The target is the putative Se/S carrier protein-like domain-containing protein.

Target sequence: MRKKERKIVITFRTTAEAIAMESQCQKEGIPGRLIPVPRQISSGCGLSWAMPADWEGDIGPWLEDRGLRWDKIGEYFI

Starting binder sequence: SPEIDREIEELLKELNGLIEKVKRRLPKAPGYKELMELIKAFAKYIQEGKNSDDYVDKEVAVIILKEMISLLSKKLAQ

Structure prediction before any mutation:
């Protein structure tokens, strides 16, 4: 990724959590992708989910409604 | 990049060796079935990254491979 854009980044405590997020997002067609955790973010897991900052939904409630676990949610220029 | 593809192949060889050791040494251990299911789930995403033209997807695959190698190495050391 050469151009930096404002993204919502979700971090995880485990790789299994990150993969569960990816799987659910693929199933529902949620825009985003797994990326290596950006260096400016401290995390217990080396993977993160990066998605458009202008996604129309609320990602926190979306995660809770599906029983998904995560560590941090933030907006970053990456 | 040919370098990351070679790294993925080397890590896959190491992982497959560890999986064989787990199957041989620990098939009756508590949590064996759950561990095999986790390996299968991670393998899906490793294969997707290996086959991708996107360098970020390949970096994700490397992270997952290293996590699996660490997990299996720890199980065998117990």
């Amino acid at each position: 990724m050469r151009k930096k854009e404002r993204k919502i980044v979700i971090t995880f405590r485990t790789t299994a959590e990150a993969i569960a997020m990816e799987s659910q997002c693929q199933k529902e067609g949620i825009p985003g992708r797994l990326i290596p955790v950006p260096r400016q973010i401290s995390s217990g897991c080396g993977l993160s989910w990066a998605m458009p900052a202008d996604w129309e939904g609320d990602i926190g409630p979306w995660l809770e409604d599906r029983g998904l676990r995560w560590d941090k949610i933030g907006e970053y220029f990456i | 990049s040919p370098e990351i593809d070679r790294e993925i192949e080397e890590l896959l060889k190491e992982l497959n060796g560890l999986i064989e050791k787990v199957k041989r040494r620990l098939p009756k251990a508590p949590g064996y079935k759950e561990l095999m299911e986790l390996i299968k789930a991670f393998a899906k995403y490793i294969q997707e990254g290996k086959n991708s033209d996107d360098y970020v997807d390949k970096e994700v695959a490397v992270i997952i491979l290293k996590e699996m190698i660490s997990l299996l190495s720890k199980k065998l050391a117990q």

All structures and binding effects described here were predicted by computation, and none was measured.

## Mutant 1: valine 60 to methionine

The starting binder served as the first working design. Its valine 60, which lay in helix 3 against target Leu34, Ile35 and Leu47, was changed to methionine. Predicted affinity fell sharply. Met60 kept those neighbours and reached target Pro36, but contacts changed elsewhere: binder Lys44 and Tyr45 gained polar bonds to target Glu22, while binder Asp54 and Val56 lost hold of target Arg33. The longer side chain probably fitted only by disturbing its surroundings.

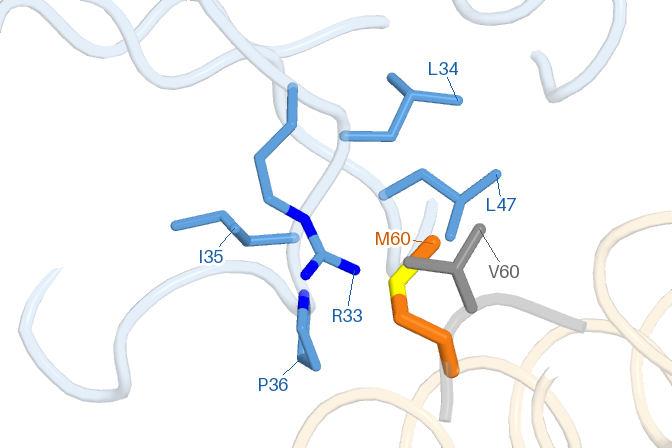
Valine 60 to methionine beside target Arg33 to Pro36 and Leu47, with the old side chain gray, the new one orange and target residues blue. Here and below, any dashes link polar atoms that lie close in one sampled model; the discussion ignores those that don't recur across predictions.

## Mutant 2: isoleucine 64 to tyrosine

Binder isoleucine 64, a helix 3 residue touching target Leu47, was replaced by tyrosine. The mutation was predicted to destabilize the complex severely. No reliable binding arrangement emerged, so new contacts could not be assigned. A large ring with a polar hydroxyl may be hard to accommodate where an aliphatic side chain met the target leucine.

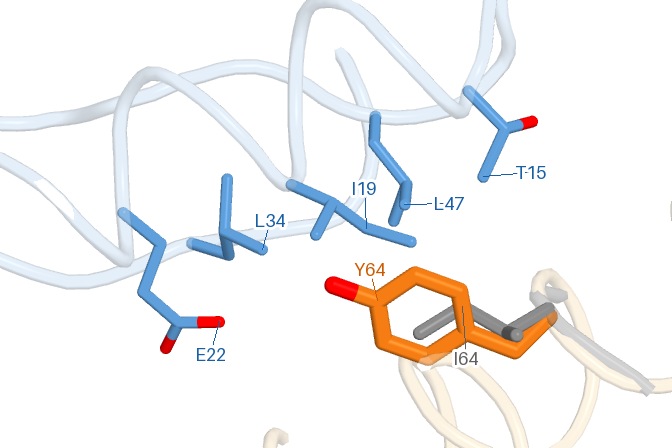
Isoleucine 64 to tyrosine, with target Thr15, Ile19, Glu22, Leu34 and Leu47.

## Mutant 3: isoleucine 63 to tryptophan

The adjacent binder residue, isoleucine 63, rested against target Pro36, Gly46 and Leu47. Changing it to tryptophan gave a much lower predicted affinity. Trp63 still touched Gly46 and Leu47 but lost Pro36, and new contacts elsewhere, to target Glu22 and Thr15, did not compensate. The flat indole apparently matched this surface less well than the compact, branched isoleucine.

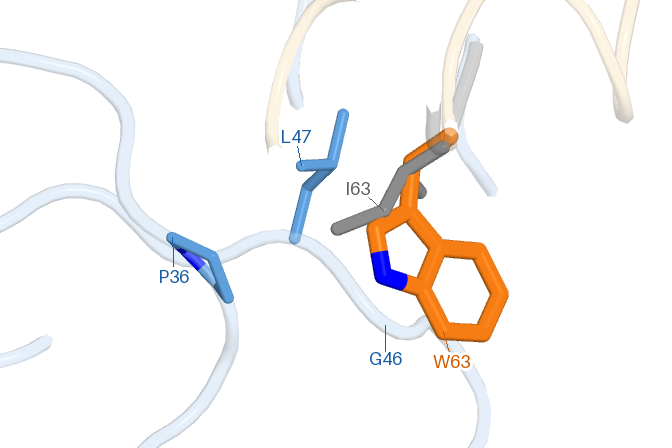
Isoleucine 63 to tryptophan, near target Pro36, Gly46 and Leu47.

## Mutant 4: isoleucine 63 to tyrosine

The same isoleucine, bordered by target Pro36, Gly46 and Leu47, was next changed to tyrosine. This was predicted to weaken binding. Tyr63 retained Gly46 and Leu47 and formed a hydrogen bond to the Gly46 backbone, yet it too lost Pro36. The added bond may have offset only part of the cost of poorer nonpolar packing.

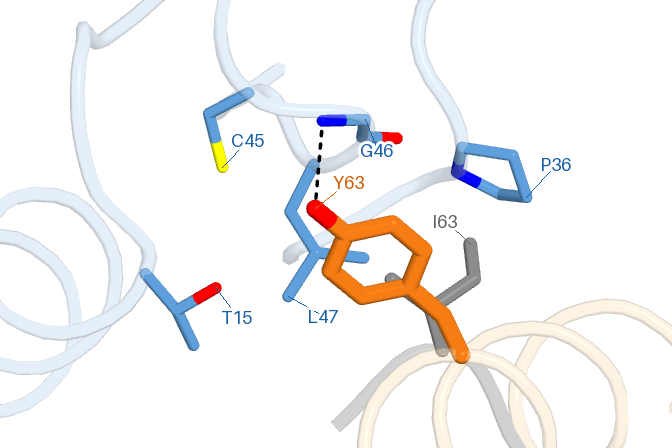
Isoleucine 63 to tyrosine, with target Thr15, Pro36, Cys45, Gly46 and Leu47.

## Mutant 5: valine 56 to threonine

Valine 56, in binder helix 3, contacted target Arg33 and Ile35 and was mutated to threonine. Predicted affinity was essentially unchanged, and the working design kept valine. Thr56 touched the same residues, while binder Lys44 gained a hydrogen bond to target Gln26 and binder Glu67 settled against target Thr15. Threonine has nearly the shape of valine, which probably explains the tolerance.

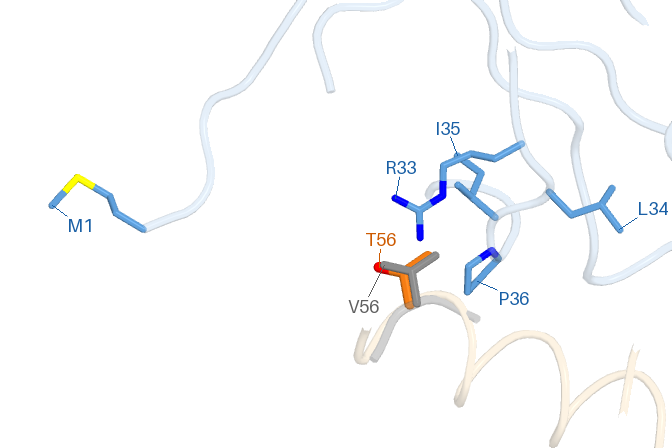
Valine 56 to threonine, alongside target Met1 and Arg33 to Pro36.

## Mutant 6: aspartate 54 to tyrosine

Aspartate 54, in a binder loop, formed a salt bridge with target Arg33. The mutant carrying tyrosine there was inferior by the score. Tyr54 lay against target Gln26, and the salt bridge was gone. The neutral ring's contact seems to have been worth less than the charge pair it replaced.

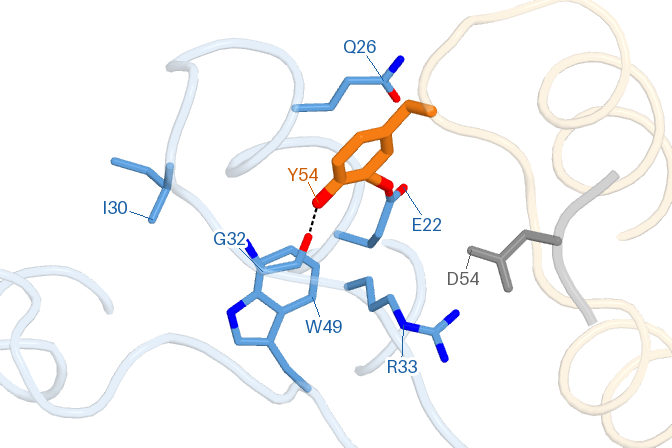
Aspartate 54 to tyrosine, with the old binder overlaid on the new pose and target residues including Glu22, Gln26 and Arg33.

## Mutant 7: tyrosine 45 to lysine

In binder helix 2, tyrosine 45 leaned against target Ile19 and Glu22. Its replacement by lysine was predicted to strengthen binding, and this mutant became the working design. Lys45 gave up Ile19 but stayed against Glu22 and formed a salt bridge with it. A flexible chain ending in a positive charge probably suited this acidic part of the target helix better than the aromatic ring did.

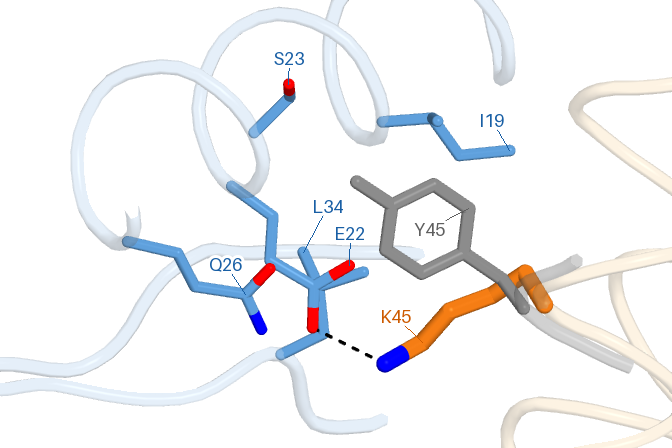
Tyrosine 45 to lysine, with target Ile19, Glu22, Ser23, Gln26 and Leu34.

## Mutant 8: phenylalanine 42 to glutamate

With Lys45 in place, binder phenylalanine 42 was changed to glutamate. Its ring had extended from helix 2 over target Thr15, Ala16 and Ile19. Predicted affinity fell, so phenylalanine was retained. Glu42 touched only Ile19, and binder Lys45 lost its close packing with target Glu22. A likely cost was placing a carboxylate, which prefers water, against a largely nonpolar patch.

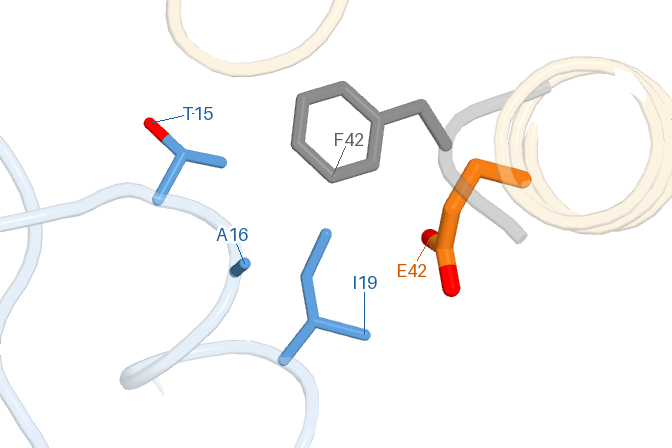
Phenylalanine 42 to glutamate, facing target Thr15, Ala16 and Ile19.

## Mutant 9: isoleucine 63 to tryptophan, with Lys45

The mutation of binder isoleucine 63 to tryptophan was repeated in the new working design, where isoleucine still met target Pro36, Gly46 and Leu47. It was again predicted to weaken binding greatly. As before, Trp63 kept Gly46 and Leu47 and lost Pro36, suggesting a local mismatch that the change in helix 2 could not relieve.

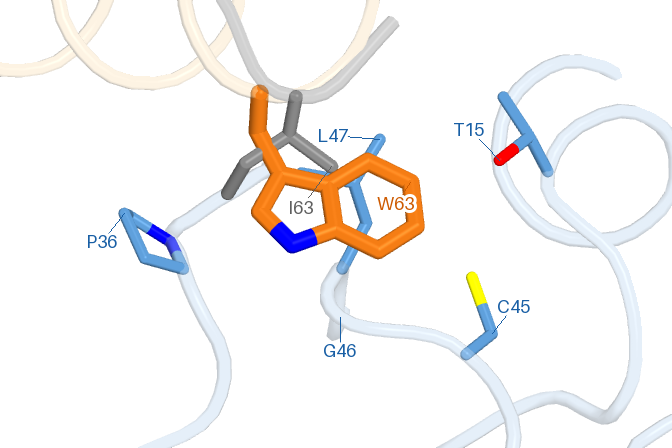
Isoleucine 63 to tryptophan, with target Thr15, Pro36, Cys45, Gly46 and Leu47.

## Mutant 10: glutamate 67 to leucine

Glutamate 67, in binder helix 3, only grazed target Thr15. When it was changed to leucine, predicted affinity dropped steeply. The mutant could not be placed on the target with confidence, so contacts offered no explanation. One possibility is that this position, near the threonine hydroxyl, needs a polar side chain.

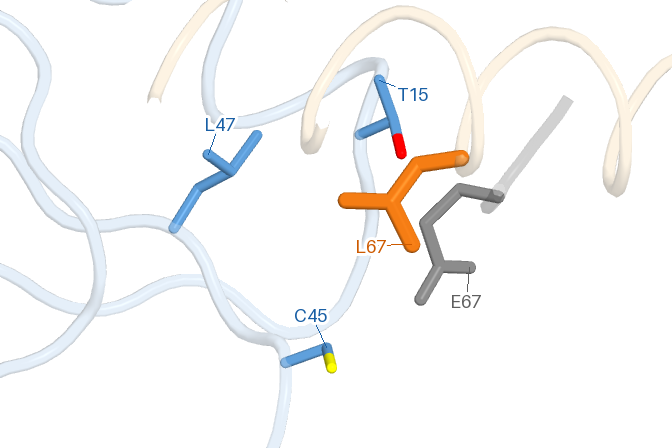
Glutamate 67 to leucine, shown with target Thr15, Cys45 and Leu47.

## Mutant 11: valine 60 to tryptophan

Binder valine 60, seated among target Leu34, Ile35 and Leu47, was mutated to tryptophan. The result was far inferior by the score, and its modelled position on the target was uncertain. Together with the methionine mutant, this suggested that the hydrophobic site on the target strands has little room for anything larger than valine.

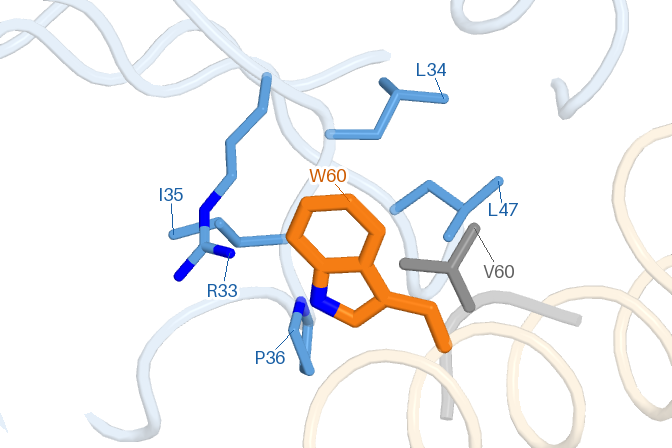
Valine 60 to tryptophan, with target Arg33 to Pro36 and Leu47.

## Mutant 12: aspartate 54 to glutamate

Binder aspartate 54, the loop partner of target Arg33, was changed to glutamate, which has the same charge and one more methylene group. The mutation was predicted to destabilize the complex strongly. No dependable structure showed what became of the salt bridge. Charge alone was evidently insufficient, and the shorter reach of aspartate, or its effect on the loop's shape, may matter as well.

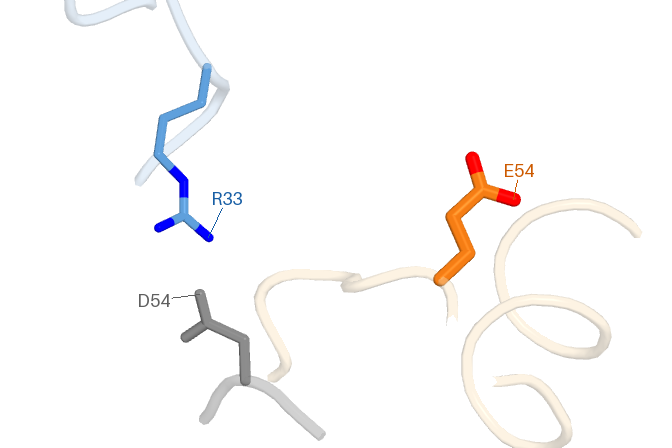
Aspartate 54 to glutamate near target Arg33, with the mutant overlaid on the earlier design's pose.

## Mutant 13: valine 56 to tyrosine

Tyrosine was substituted for binder valine 56, which adjoined target Arg33 and Ile35. Predicted affinity was far lower, even though Tyr56 kept both neighbours and also reached target Arg2 and Pro36. The contacts did not account for the loss. Since threonine had been tolerated, the position may favor a small, branched side chain over a bulky ring.

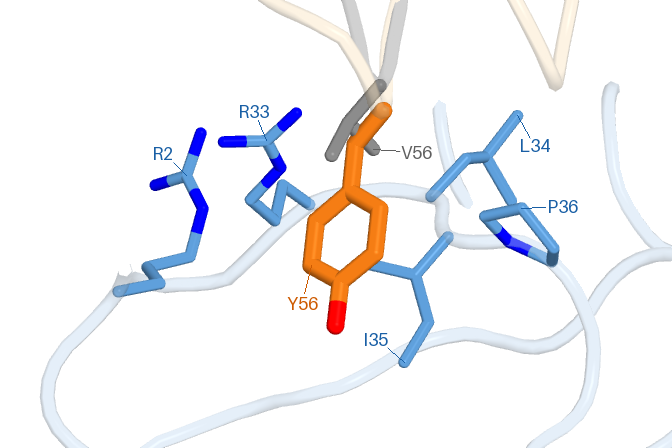
Valine 56 to tyrosine, beside target Arg2 and Arg33 to Pro36.

## Mutant 14: aspartate 54 to alanine

Changing binder aspartate 54 to alanine removed the carboxylate that paired with target Arg33. This was predicted to weaken binding substantially. Ala54 had no consistent partner, and the binder shifted: its Phe42 left target Thr15 and Ala16, its Lys45 loosened against target Glu22, and its Leu38 met target Ile19. The aspartate probably helped to hold the whole binder in register.

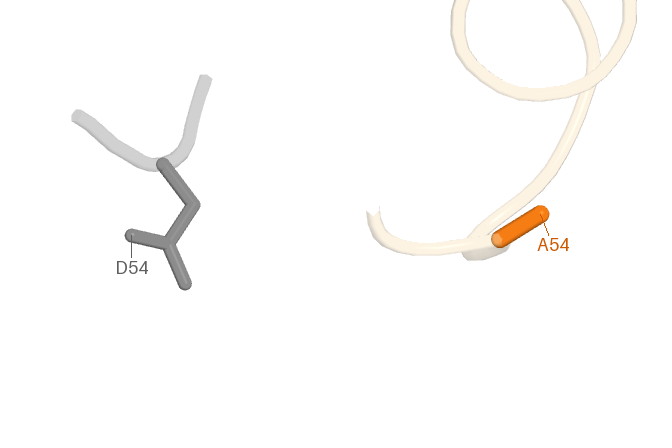
Aspartate 54 to alanine, with the old binder overlaid on the new pose and no target residue near enough to draw.

## Mutant 15: glutamate 67 to asparagine

Binder glutamate 67, with its marginal contact to target Thr15, was mutated to asparagine. Predicted affinity rose, and Asn67 joined Lys45 in the working design. The new side chain formed hydrogen bonds to Thr15 and to the backbone of Cys45 in a target loop. A short amide can both donate and accept hydrogen bonds, so it probably satisfied groups that glutamate had engaged poorly and leucine could not bond with.

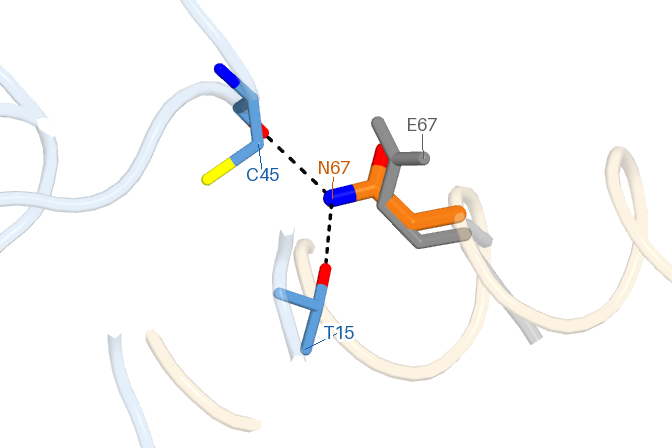
Glutamate 67 to asparagine, with target Thr15 and Cys45.

## Mutant 16: glutamate 59 to glutamine

Glutamate 59, which lay against target Pro36 from binder helix 3, was changed to glutamine. Predicted affinity stayed about level, and the mutation was not carried forward. Gln59 made the same contact with the proline, which suggested that the shared carbon chain mattered more here than the charge at its tip.

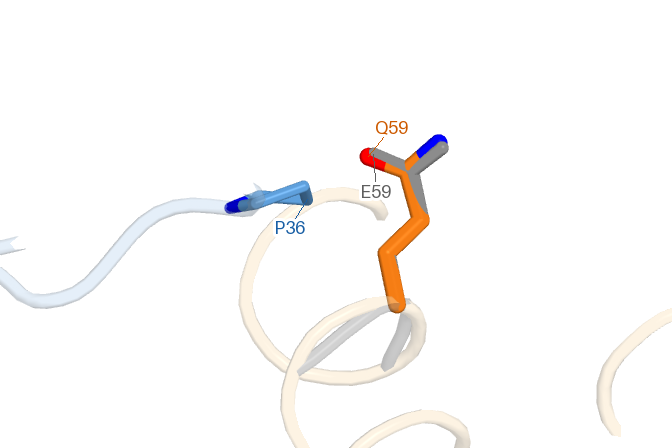
Glutamate 59 to glutamine, next to target Pro36.

## Mutant 17: aspartate 54 to tryptophan

Binder aspartate 54, still paired with target Arg33, was replaced by tryptophan. Predicted affinity fell a long way. Trp54 contacted target Glu22 and Leu34 instead, and the binder moved, drawing its Phe42 off target Thr15 and Ala16 and loosening its Lys45 against Glu22. As with alanine, losing the salt bridge appeared to let the binder slide into a less favorable position.

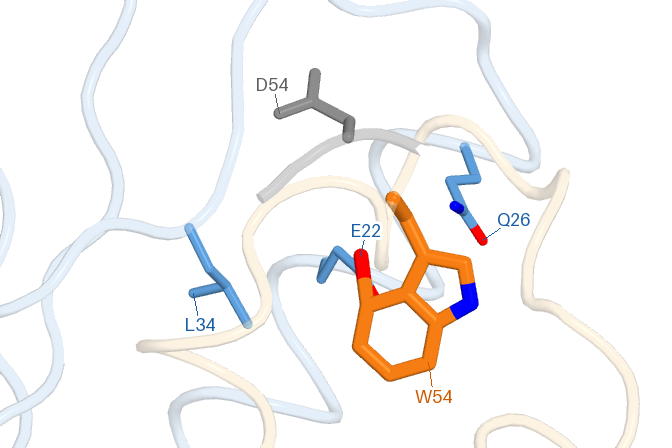
Aspartate 54 to tryptophan near target Glu22, Gln26 and Leu34, with the old binder overlaid on the new pose.

## Mutant 18: isoleucine 63 to threonine

Binder isoleucine 63, spanning target Pro36, Gly46 and Leu47, was changed to the smaller, more polar threonine. The mutant was greatly inferior by the score. Thr63 touched Gly46 and Leu47 but no longer Pro36. Larger and smaller replacements had thus all lost the proline contact, implying that isoleucine had the length and shape to cover this surface.

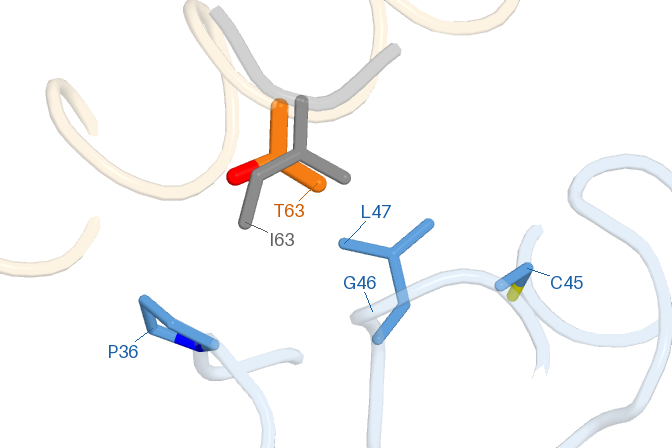
Isoleucine 63 to threonine, with target Pro36, Cys45, Gly46 and Leu47.

## Mutant 19: phenylalanine 42 to alanine

Binder phenylalanine 42, which covered target Thr15, Ala16 and Ile19, was mutated to alanine. The mutation was predicted to stabilize the complex and was kept. Ala42 merely brushed Ile19, while binder Leu38 came into contact with target Ala16. These contacts do not fully explain the gain. Removing the ring may have let helix 2 settle more comfortably, without the charge that glutamate had introduced.

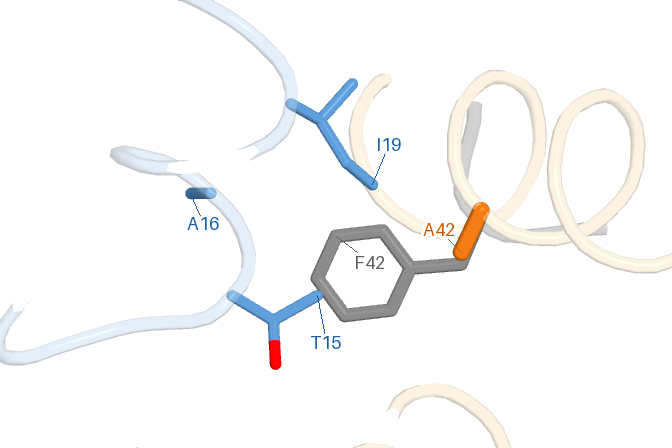
Phenylalanine 42 to alanine, facing target Thr15, Ala16 and Ile19.

## The final design

The best design overall combined tyrosine 45 to lysine, glutamate 67 to asparagine and phenylalanine 42 to alanine. Its predicted affinity was far higher than that of the starting binder, and its interface was modelled with confidence.

Final binder sequence: SPEIDREIEELLKELNGLIEKVKRRLPKAPGYKELMELIKAAAKKIQEGKNSDDYVDKEVAVIILKNMISLLSKKLAQ

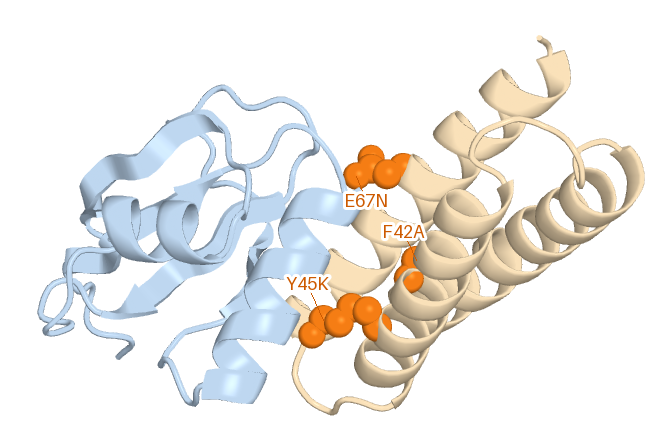
The whole final complex, with the target pale blue, the binder pale orange and side chains that differ from the start as orange spheres.

The predictions favor a binder that presents compact, branched side chains from helix 3 to the target surface around Leu34, Ile35, Pro36 and Leu47. Binder Val56, Val60, Ile63 and Ile64 supplied this core. Aromatic replacements were unfavorable at all of these positions, as were methionine at 60 and threonine at 63. Changes that preserved shape, threonine at 56 and glutamine at nearby 59, were tolerated.

Around that core, the predictions favor closely matched polar groups. Binder Asp54 and Asp57 paired with target Arg33, and no replacement tried at 54, even glutamate, served as well as aspartate. Binder position 45 preferred a positive lysine facing target Glu22. Position 67 preferred a short amide able to bond with target Thr15 and the Cys45 backbone. Beside target Ala16 and Ile19, a small nonpolar residue was favored at binder position 42, with binder Leu38 contributing contact.

The changes to avoid, by these predictions, are adding bulk to the core, disturbing the aspartate at 54, placing a negative charge at 42 and putting a nonpolar residue such as leucine at 67.